The target is the ribosome maturation factor RimM from Candidatus Izimaplasma.

Target sequence: MELITIGVITNTHGLKGTLKVKSFTDFKNERYKKGNTLYIAFKDELIPVTVTKFRSVKTIEHIDFDEFTNINQVEKYKGSDLRINADQKHDLPEDEFYFDELVGMEVYTNELIGKVQSVREVPQGELLEVDTGHKKKALIPFNKHFIKEVNKQENRITLLEWEGLI

Starting minibinder sequence: MKINHYFEDDKGRYWEVDIDFDKKKVEITIDGENLAIFRFDADNLEQIEKVLFYLANVLGEKEVKKIIEKMLQ

The two are predicted to dock like this:
């Protein structure tokens, strides 16, 4: 069984077994969704845990698991890797990227329109904030409805044909 | 017609969405900071639908439903 590390447990939160996780994945809604099985790598053991809830607090995820109800159960996991089974490819987008990897990529329609300056979290997901050289940034939802292709080797994001964003 | 829509998201950010059909403009503000301004052809139903689809991919369908209700009175 091949596992992929998606974050590290940095601390506990509260008294009920919530864990603070520094995430290495920018597709948090998919990785930490309720019902997913993750694994805590603790010493020579892999501890299976089932996500019941997650929420982002600034740059840290607060994640609850079905297996934990008390801080005493989880204090030992501080510093442990949090992993997911690589065999669940149908749950992984083919173009999955860390958000910091998107910053600086060039954005295209049939021509260059600008560069990704930042990525903003919004209620429905993520927006690319694209610096086009104009006073206001172009704001592009980072999903299959607006993004045709992300090519990291060519430093390029190609948009689907949708006029009016710019 | 002008539509003003305000809401607080589940992260405590305060959103303002202004759609001005006379000036053919949409403006989005978060916590008093202007996020976006863009234009659309307010006389074109397809363009109005594209604006609503964009907003659904930013705000979510629940908030866009409320905007549509205001448009229909």
């Amino acid at each position: 069984m091949e596992l992929i590390t998606i974050g590290v447990i940095t601390n506990t939160h509260g008294l009920k077994g919530t864990l603070k996780v520094k995430s290495f994945t920018d597709f948090k809604n998919e990785r930490y969704k309720k019902g997913n099985t993750l694994y805590i790598a603790f010493k020579d053991e892999l501890i299976p845990v089932t996500v019941t809830k997650f929420r982002s607090v600034k740059t840290i995820e607060h994640i609850d698991f079905d297996e934990f109800t008390n801080i005493n159960q989880v204090e030992k996991y501080k510093g442990s890797d949090l992993r997911i089974n690589a065999d669940q490819k149908h749950d992984l987008p083919e173009d999955e990227f860390y958000f910091d990897e998107l910053v600086g990529m060039e954005v295209y329609t049939n021509e260059l329109i600008g560069k990704v300056q930042s990525v903003r979290e919004v209620p429905q997901g993520e927006l690319l904030e694209v610096d086009t050289g104009h006073k206001k940034k172009a704001l592009i939802p980072f999903n299959k409805h607006f993004i045709k292709e992300v090519n990291k080797q060519e430093n390029r994001i190609t948009l689907l044909e949708w006029e009016g964003l710019i | 017609m002008k539509i003003n829509h305000y809401f607080e998201d589940d992260k405590g950010r305060y959103w303002e969405v202004d759609i001005d059909f006379d000036k053919k403009k949409v403006e989005i503000t978060i916590d008093g900071e202007n996020l976006a301004i863009f234009r659309f052809d307010a006389d074109n139903l397809e363009q109005i639908e594209k604006v609503l689809f964009y907003l659904a991919n930013v705000l979510g369908e629940k908030e866009v439903k409320k905007i549509i209700e205001k448009m229909l009175q």

All structures here are models, and every effect on binding is a prediction from those models, not a measurement.

The first candidate mutates the binder from G to Q at position 60, a loop residue that only grazes the target's Q124. The mutation is predicted to be very damaging. No reliable bound arrangement emerges, so there are no new contacts to read. Glycine can adopt backbone angles that other residues find costly, and the loop may depend on that freedom. The starting design remains the template, the best design so far and the one that receives the next mutation.

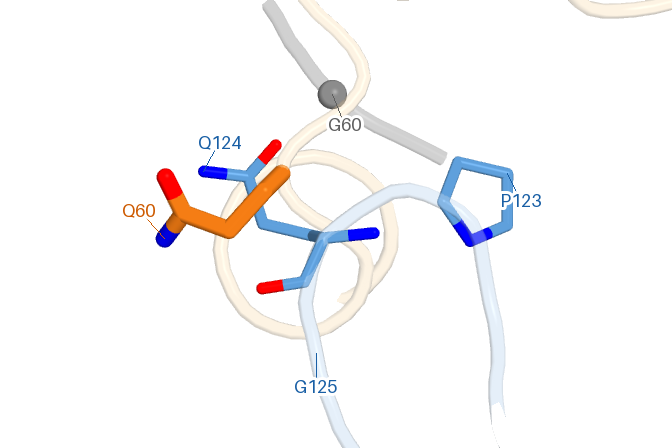
G to Q at position 60, laid onto the earlier pose near P123, Q124 and G125, with the old residue in gray, the new one in orange and target residues in blue. Here and below, any dashes link polar atoms that lie close in one sampled model; the text counts only contacts that most of the models share.

Next comes L to I at position 59, in the binder's first helix, where the leucine lightly touches the target's P123 and Q124. Computed binding goes up, and this becomes the template. I59 itself only brushes Q124, but other contacts shift. Binder V58 trades the target's V122 for P141 and rearranges its backbone hydrogen bonding to Q124, binder W15 leaves P123, and binder E33 gains a salt bridge to K137. The branched isoleucine probably helps indirectly, by adjusting how the helix sits.

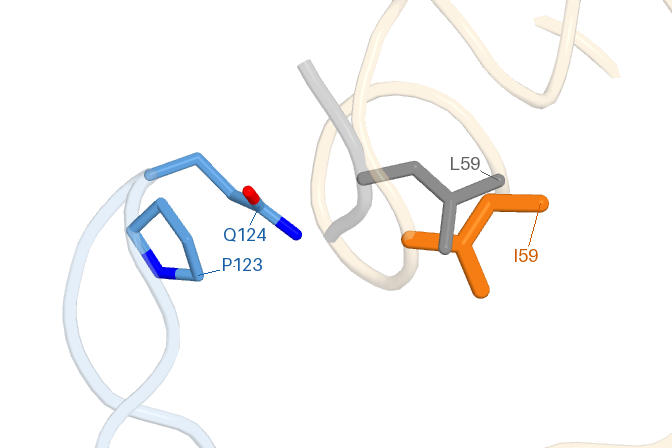
L to I at position 59, beside the target's P123 and Q124.

The following candidate combines D to I at position 18 with K to R at position 24. Both are strand residues with no lasting contact with the target. Together they are predicted to diminish binding. The new side chains do not engage the target either, yet the E33 salt bridge and the V58 contacts with the target's Q124 and P141 are lost. The effect may travel through the binder's own sheet, but the contacts do not show how, or which mutation is responsible.

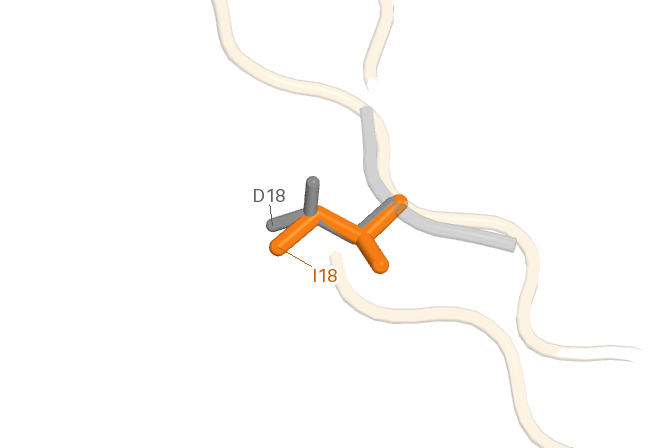
D to I at position 18, with the old binder laid onto the new pose and no target residue near enough to draw.

Elsewhere in the sheet, a candidate makes I to Y at position 30 and R to T at position 39. I30 rests against the target's R120, and R39 skims its G164 and L165. The pair is predicted to be harmless, with no clear gain, and the template stays. Y30 and T39 keep the same partners. An aromatic ring and an aliphatic group can both lie along an arginine side chain, which may explain the lack of change.

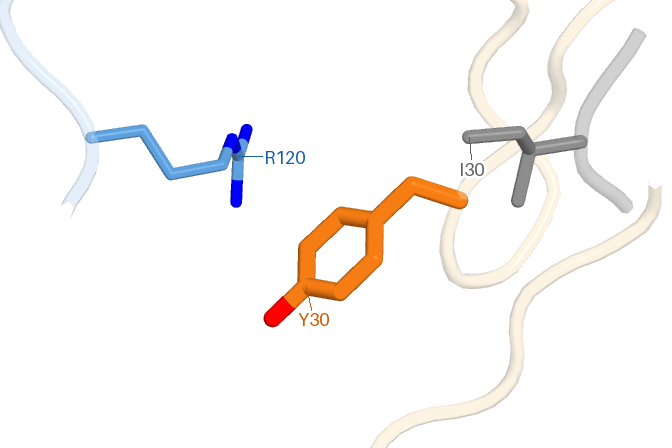
I to Y at position 30, next to the target's R120.

E to N at position 33 is tried with F to I at position 53. On the template, E33 forms the salt bridge to the target's K137, while F53 reaches from the helix to H145, F146 and W162. This combination is predicted to be harmful. Neither new residue holds on to the target, although binder N57 gains a backbone hydrogen bond to Q124. Isoleucine is probably too short to span that aromatic patch, but the lost charge pair may also contribute.

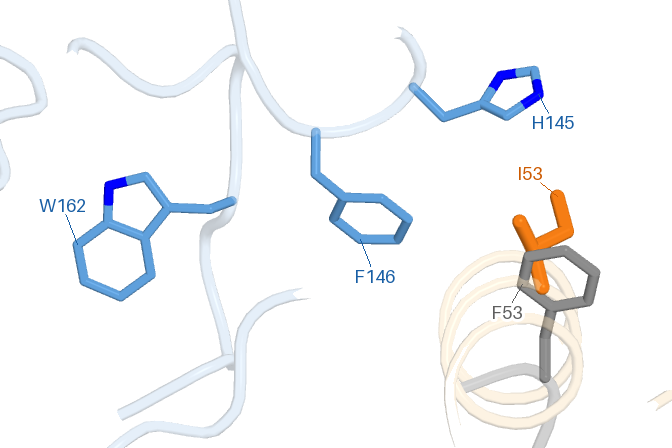
F to I at position 53, with the target's H145, F146 and W162.

A single mutation follows, A to N at position 36, where the binder's fourth strand lies against the target's L139. It is predicted to be tolerated, leaving binding about level, and is not adopted. N36 keeps the contact with L139. The site appears to have room for a somewhat larger, polar side chain without rewarding it in this setting.

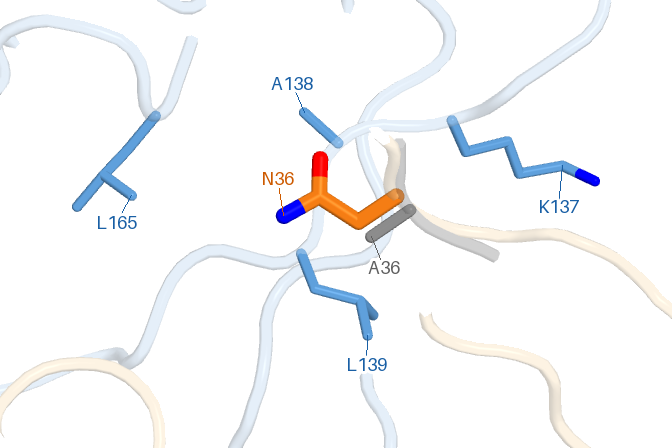
A to N at position 36, among the target's K137, A138, L139 and L165.

One residue along, I to T at position 37 replaces a side chain that leans on the target's K136. Computed binding goes down. T37 only grazes the lysine, the E33 salt bridge disappears, and binder W15 and V58 return partway to their starting contacts. In this template, the smaller threonine may give the strand too little support against the lysine's hydrocarbon stem.

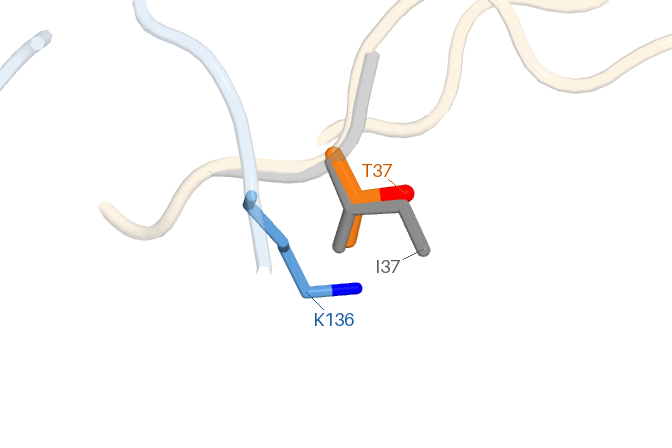
I to T at position 37 near the target's K136, with the old binder laid onto the new pose.

Another candidate on this strand pairs E to L at position 33 with I to P at position 37, replacing the binder's partners for K137 and K136 respectively. The mutations are predicted to be damaging. L33 just reaches the target's R120, P37 has only glancing contact with K136 and G164, and binder A36 gains a backbone hydrogen bond to K137. Proline lacks a backbone NH and usually fits strands poorly, while leucine cannot form a salt bridge. Either could account for the decline.

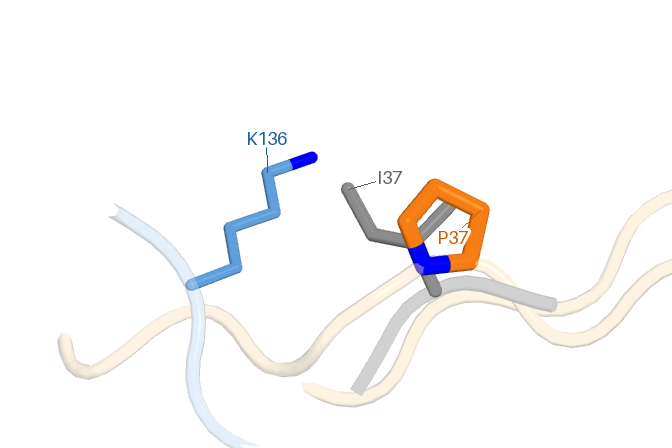
I to P at position 37 near the target's K136, with the old binder laid onto the new pose.

Back on the helix, K to W at position 50 accompanies F to L at position 53. K50 lies against the target's W162, and F53 covers H145, F146 and W162. The pair is predicted to diminish binding sharply. W50 contacts F146 and W162, and binder Y54 also meets W162, but L53 retains only a faint touch on F146. The added ring at 50 does not seem to make up for the one removed at 53, and its bulk may be a problem in itself.

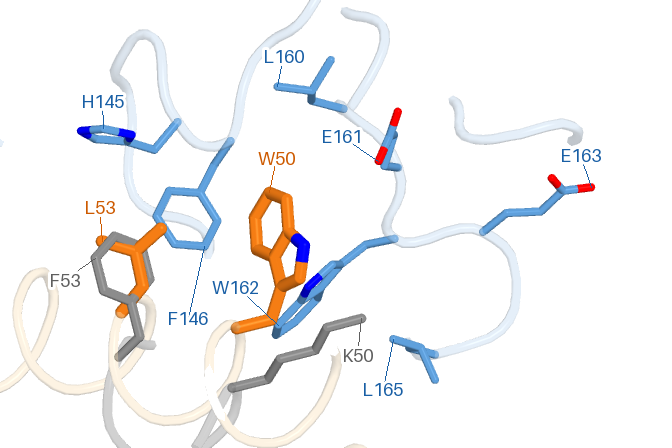
K to W at position 50 and F to L at position 53, facing target residues that include H145, F146, W162 and E163.

D to G at position 10 alters a binder loop residue that is in marginal contact with the target's P123. The prediction is that this is harmful. G10 has no stable contact, and the E33 salt bridge and the V58 contacts with Q124 and P141 drop away. A more flexible loop could unsettle the binder's seating, though so small a local loss explains little.

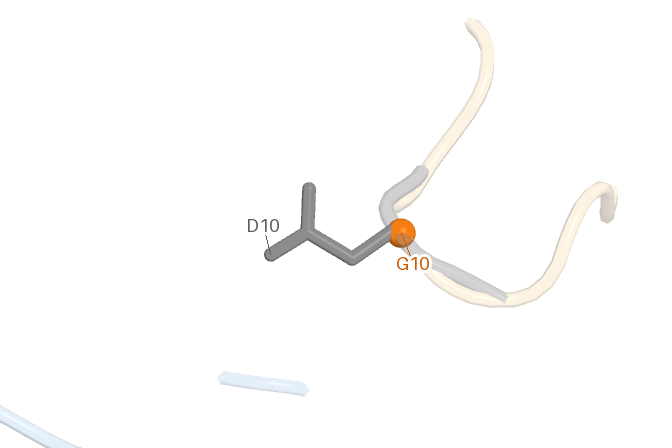
D to G at position 10, with the old binder laid onto the new pose and no target residue within drawing range.

Two earlier mutations now appear together: A to N at position 36 and I to T at position 37, where the template contacts the target's L139 and K136. The combination is predicted to be advantageous, and both are carried forward. N36 lightly touches K137, A138, L139 and L165, while T37 sits firmly against K136. Alone, the first was neutral and the second unfavorable, so the gain belongs to the pair. The asparagine may shift the strand enough for the shorter threonine to fit.

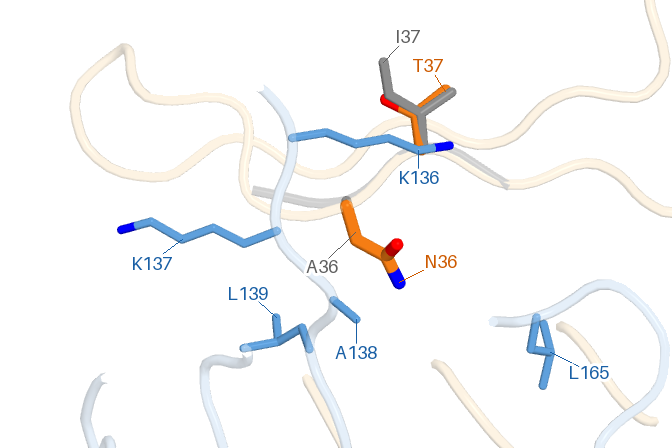
A to N at position 36 and T in place of I at position 37, along the target's K136 to L139 and L165, with the old binder laid onto the new pose.

On this template, F to Q at position 38 is combined with Y to H at position 54. F38 rests on the target's L165. Y54 hydrogen bonds to the L139 backbone and nestles against P141, F146 and L165. Computed binding falls. Q38 still meets L165, and H54 keeps the hydrogen bond and its contacts with P141 and F146 but no longer reaches L165. Several contacts elsewhere rearrange, with binder I30 and E33 losing their partners. Smaller, more polar side chains probably cover this hydrophobic surface less well, though their effects cannot be separated.

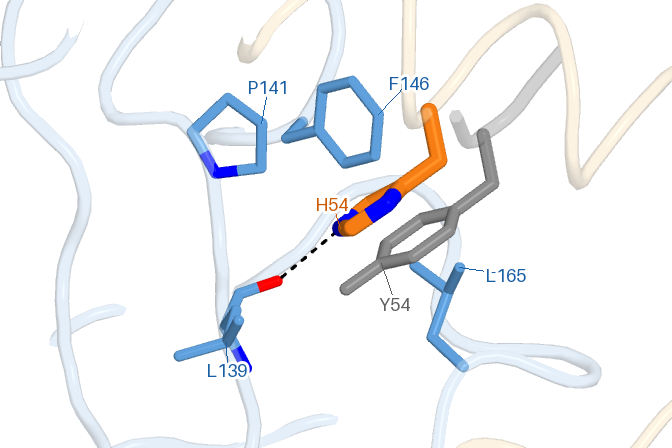
Y to H at position 54, with the target's L139, P141, F146 and L165.

The next candidate makes N to E at position 36 and Q to E at position 47. N36 brushes the target's K137 to L139 and L165, and Q47, on the helix, hydrogen bonds to E163. These mutations are predicted to diminish binding. E36 settles against L139, while E47 loses contact with the target. A glutamate at 47 would be expected to repel E163, and replacing N36 may also undo its cooperation with T37.

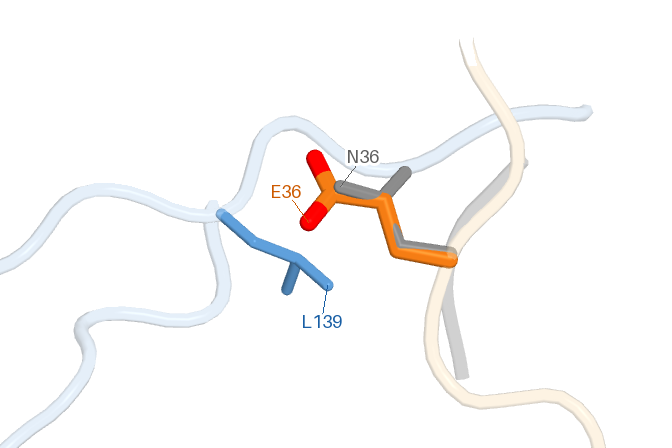
N to E at position 36 beside the target's L139, with the old binder laid onto the new pose.

R to K at position 13 comes with L to A at position 35. R13 hydrogen bonds to the target's E121 backbone and lies against the like-charged R120, while L35 contacts L139. The pair is predicted to boost binding and becomes the template. K13 only skims R120, and A35 makes light contact with K137, A138 and L139. Binder W15 now lies against R120 and L139, and binder K11 gains a hydrogen bond to the E121 backbone. The E33 salt bridge is lost, so it is apparently dispensable. The alanine may make room for the tryptophan, and the lysine may ease charge repulsion.

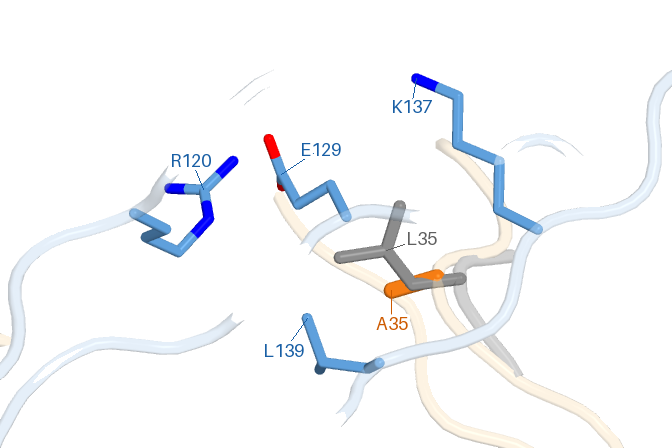
L to A at position 35, with the target's R120, E129, K137 and L139.

V to M at position 58 is then tried with I to Q at position 59. V58 makes a backbone hydrogen bond to the target's Q124 and fits against L127, L139 and P141, while I59 brushes Q124. Computed binding drops steeply. The model finds no dependable placement for the binder, so the new contacts are unknown. Methionine may be too long for the valine's site, or glutamine may disturb the end of the helix.

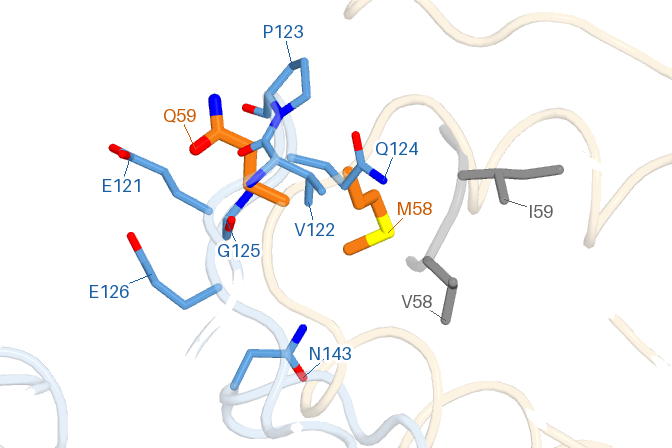
V to M at position 58 and I to Q at position 59, laid onto the earlier pose near the target's E121 to E126 and N143.

A to L at position 35 restores the original residue while keeping K13. The alanine it replaces lightly touches the target's K137, A138 and L139. This reversal is predicted to be highly damaging. L35 lies against R120 and L139, binder W15 loses those same partners and moves toward P123, and binder K11 loses its hydrogen bond to the E121 backbone. This isolates the value of alanine at 35 when K13 is present. Leucine makes more contact of its own, but it seems to take space that the tryptophan uses better.

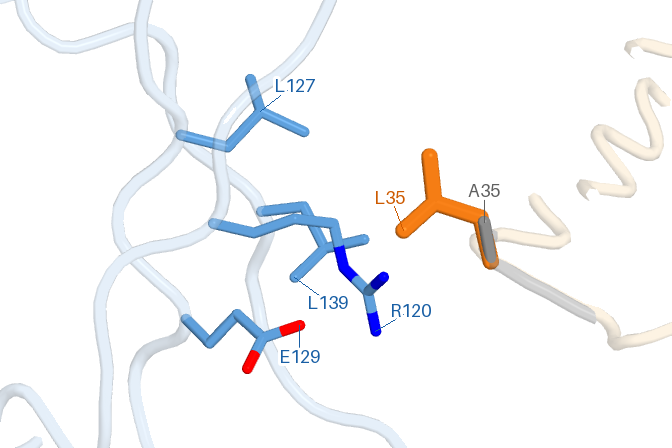
A to L at position 35, near the target's R120, L127, E129 and L139, with the old binder laid onto the new pose.

The best design is therefore the last template, which is predicted to bind far better than the start and has a confidently modelled interface. It carries R to K at position 13, L to A at 35, A to N at 36, I to T at 37 and L to I at 59.

Final sequence: MKINHYFEDDKGKYWEVDIDFDKKKVEITIDGENANTFRFDADNLEQIEKVLFYLANVIGEKEVKKIIEKMLQ

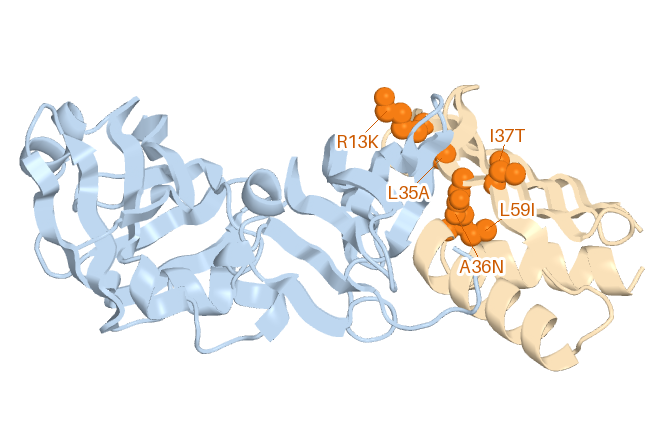
The whole final complex, with the target in pale blue, the binder in pale orange and the side chains that differ from the start as orange spheres.

Against RimM, the predictions favor a helix that presents aromatic and compact hydrophobic side chains. Binder F53 covers the target's H145, F146 and W162, while Y54 contacts P141 and F146 and hydrogen bonds to the L139 backbone. V58 fits against L127, L139 and P141, with isoleucine preferred to leucine beside it at 59. Binder N57 hydrogen bonds to N143 and Q124, and K50 lies against W162 and pairs with E163.

On the sheet side, the predictions favor a small residue at binder position 35, which appears to let W15 lie across the target's R120, V122 and L139. They also favor N36 and T37 as a pair. Binder K11 pairs with E121, and I30 and F38 cover R120 and L165.

The models argue against leucine at 35 alongside K13, threonine at 37 while 36 is still alanine, glutamine at 60 and glycine at 10. Aliphatic residues at 53, histidine at 54, proline at 37, an acid facing the target's E163, and longer side chains at 58 and 59 also look best avoided, though each was tried only with another mutation.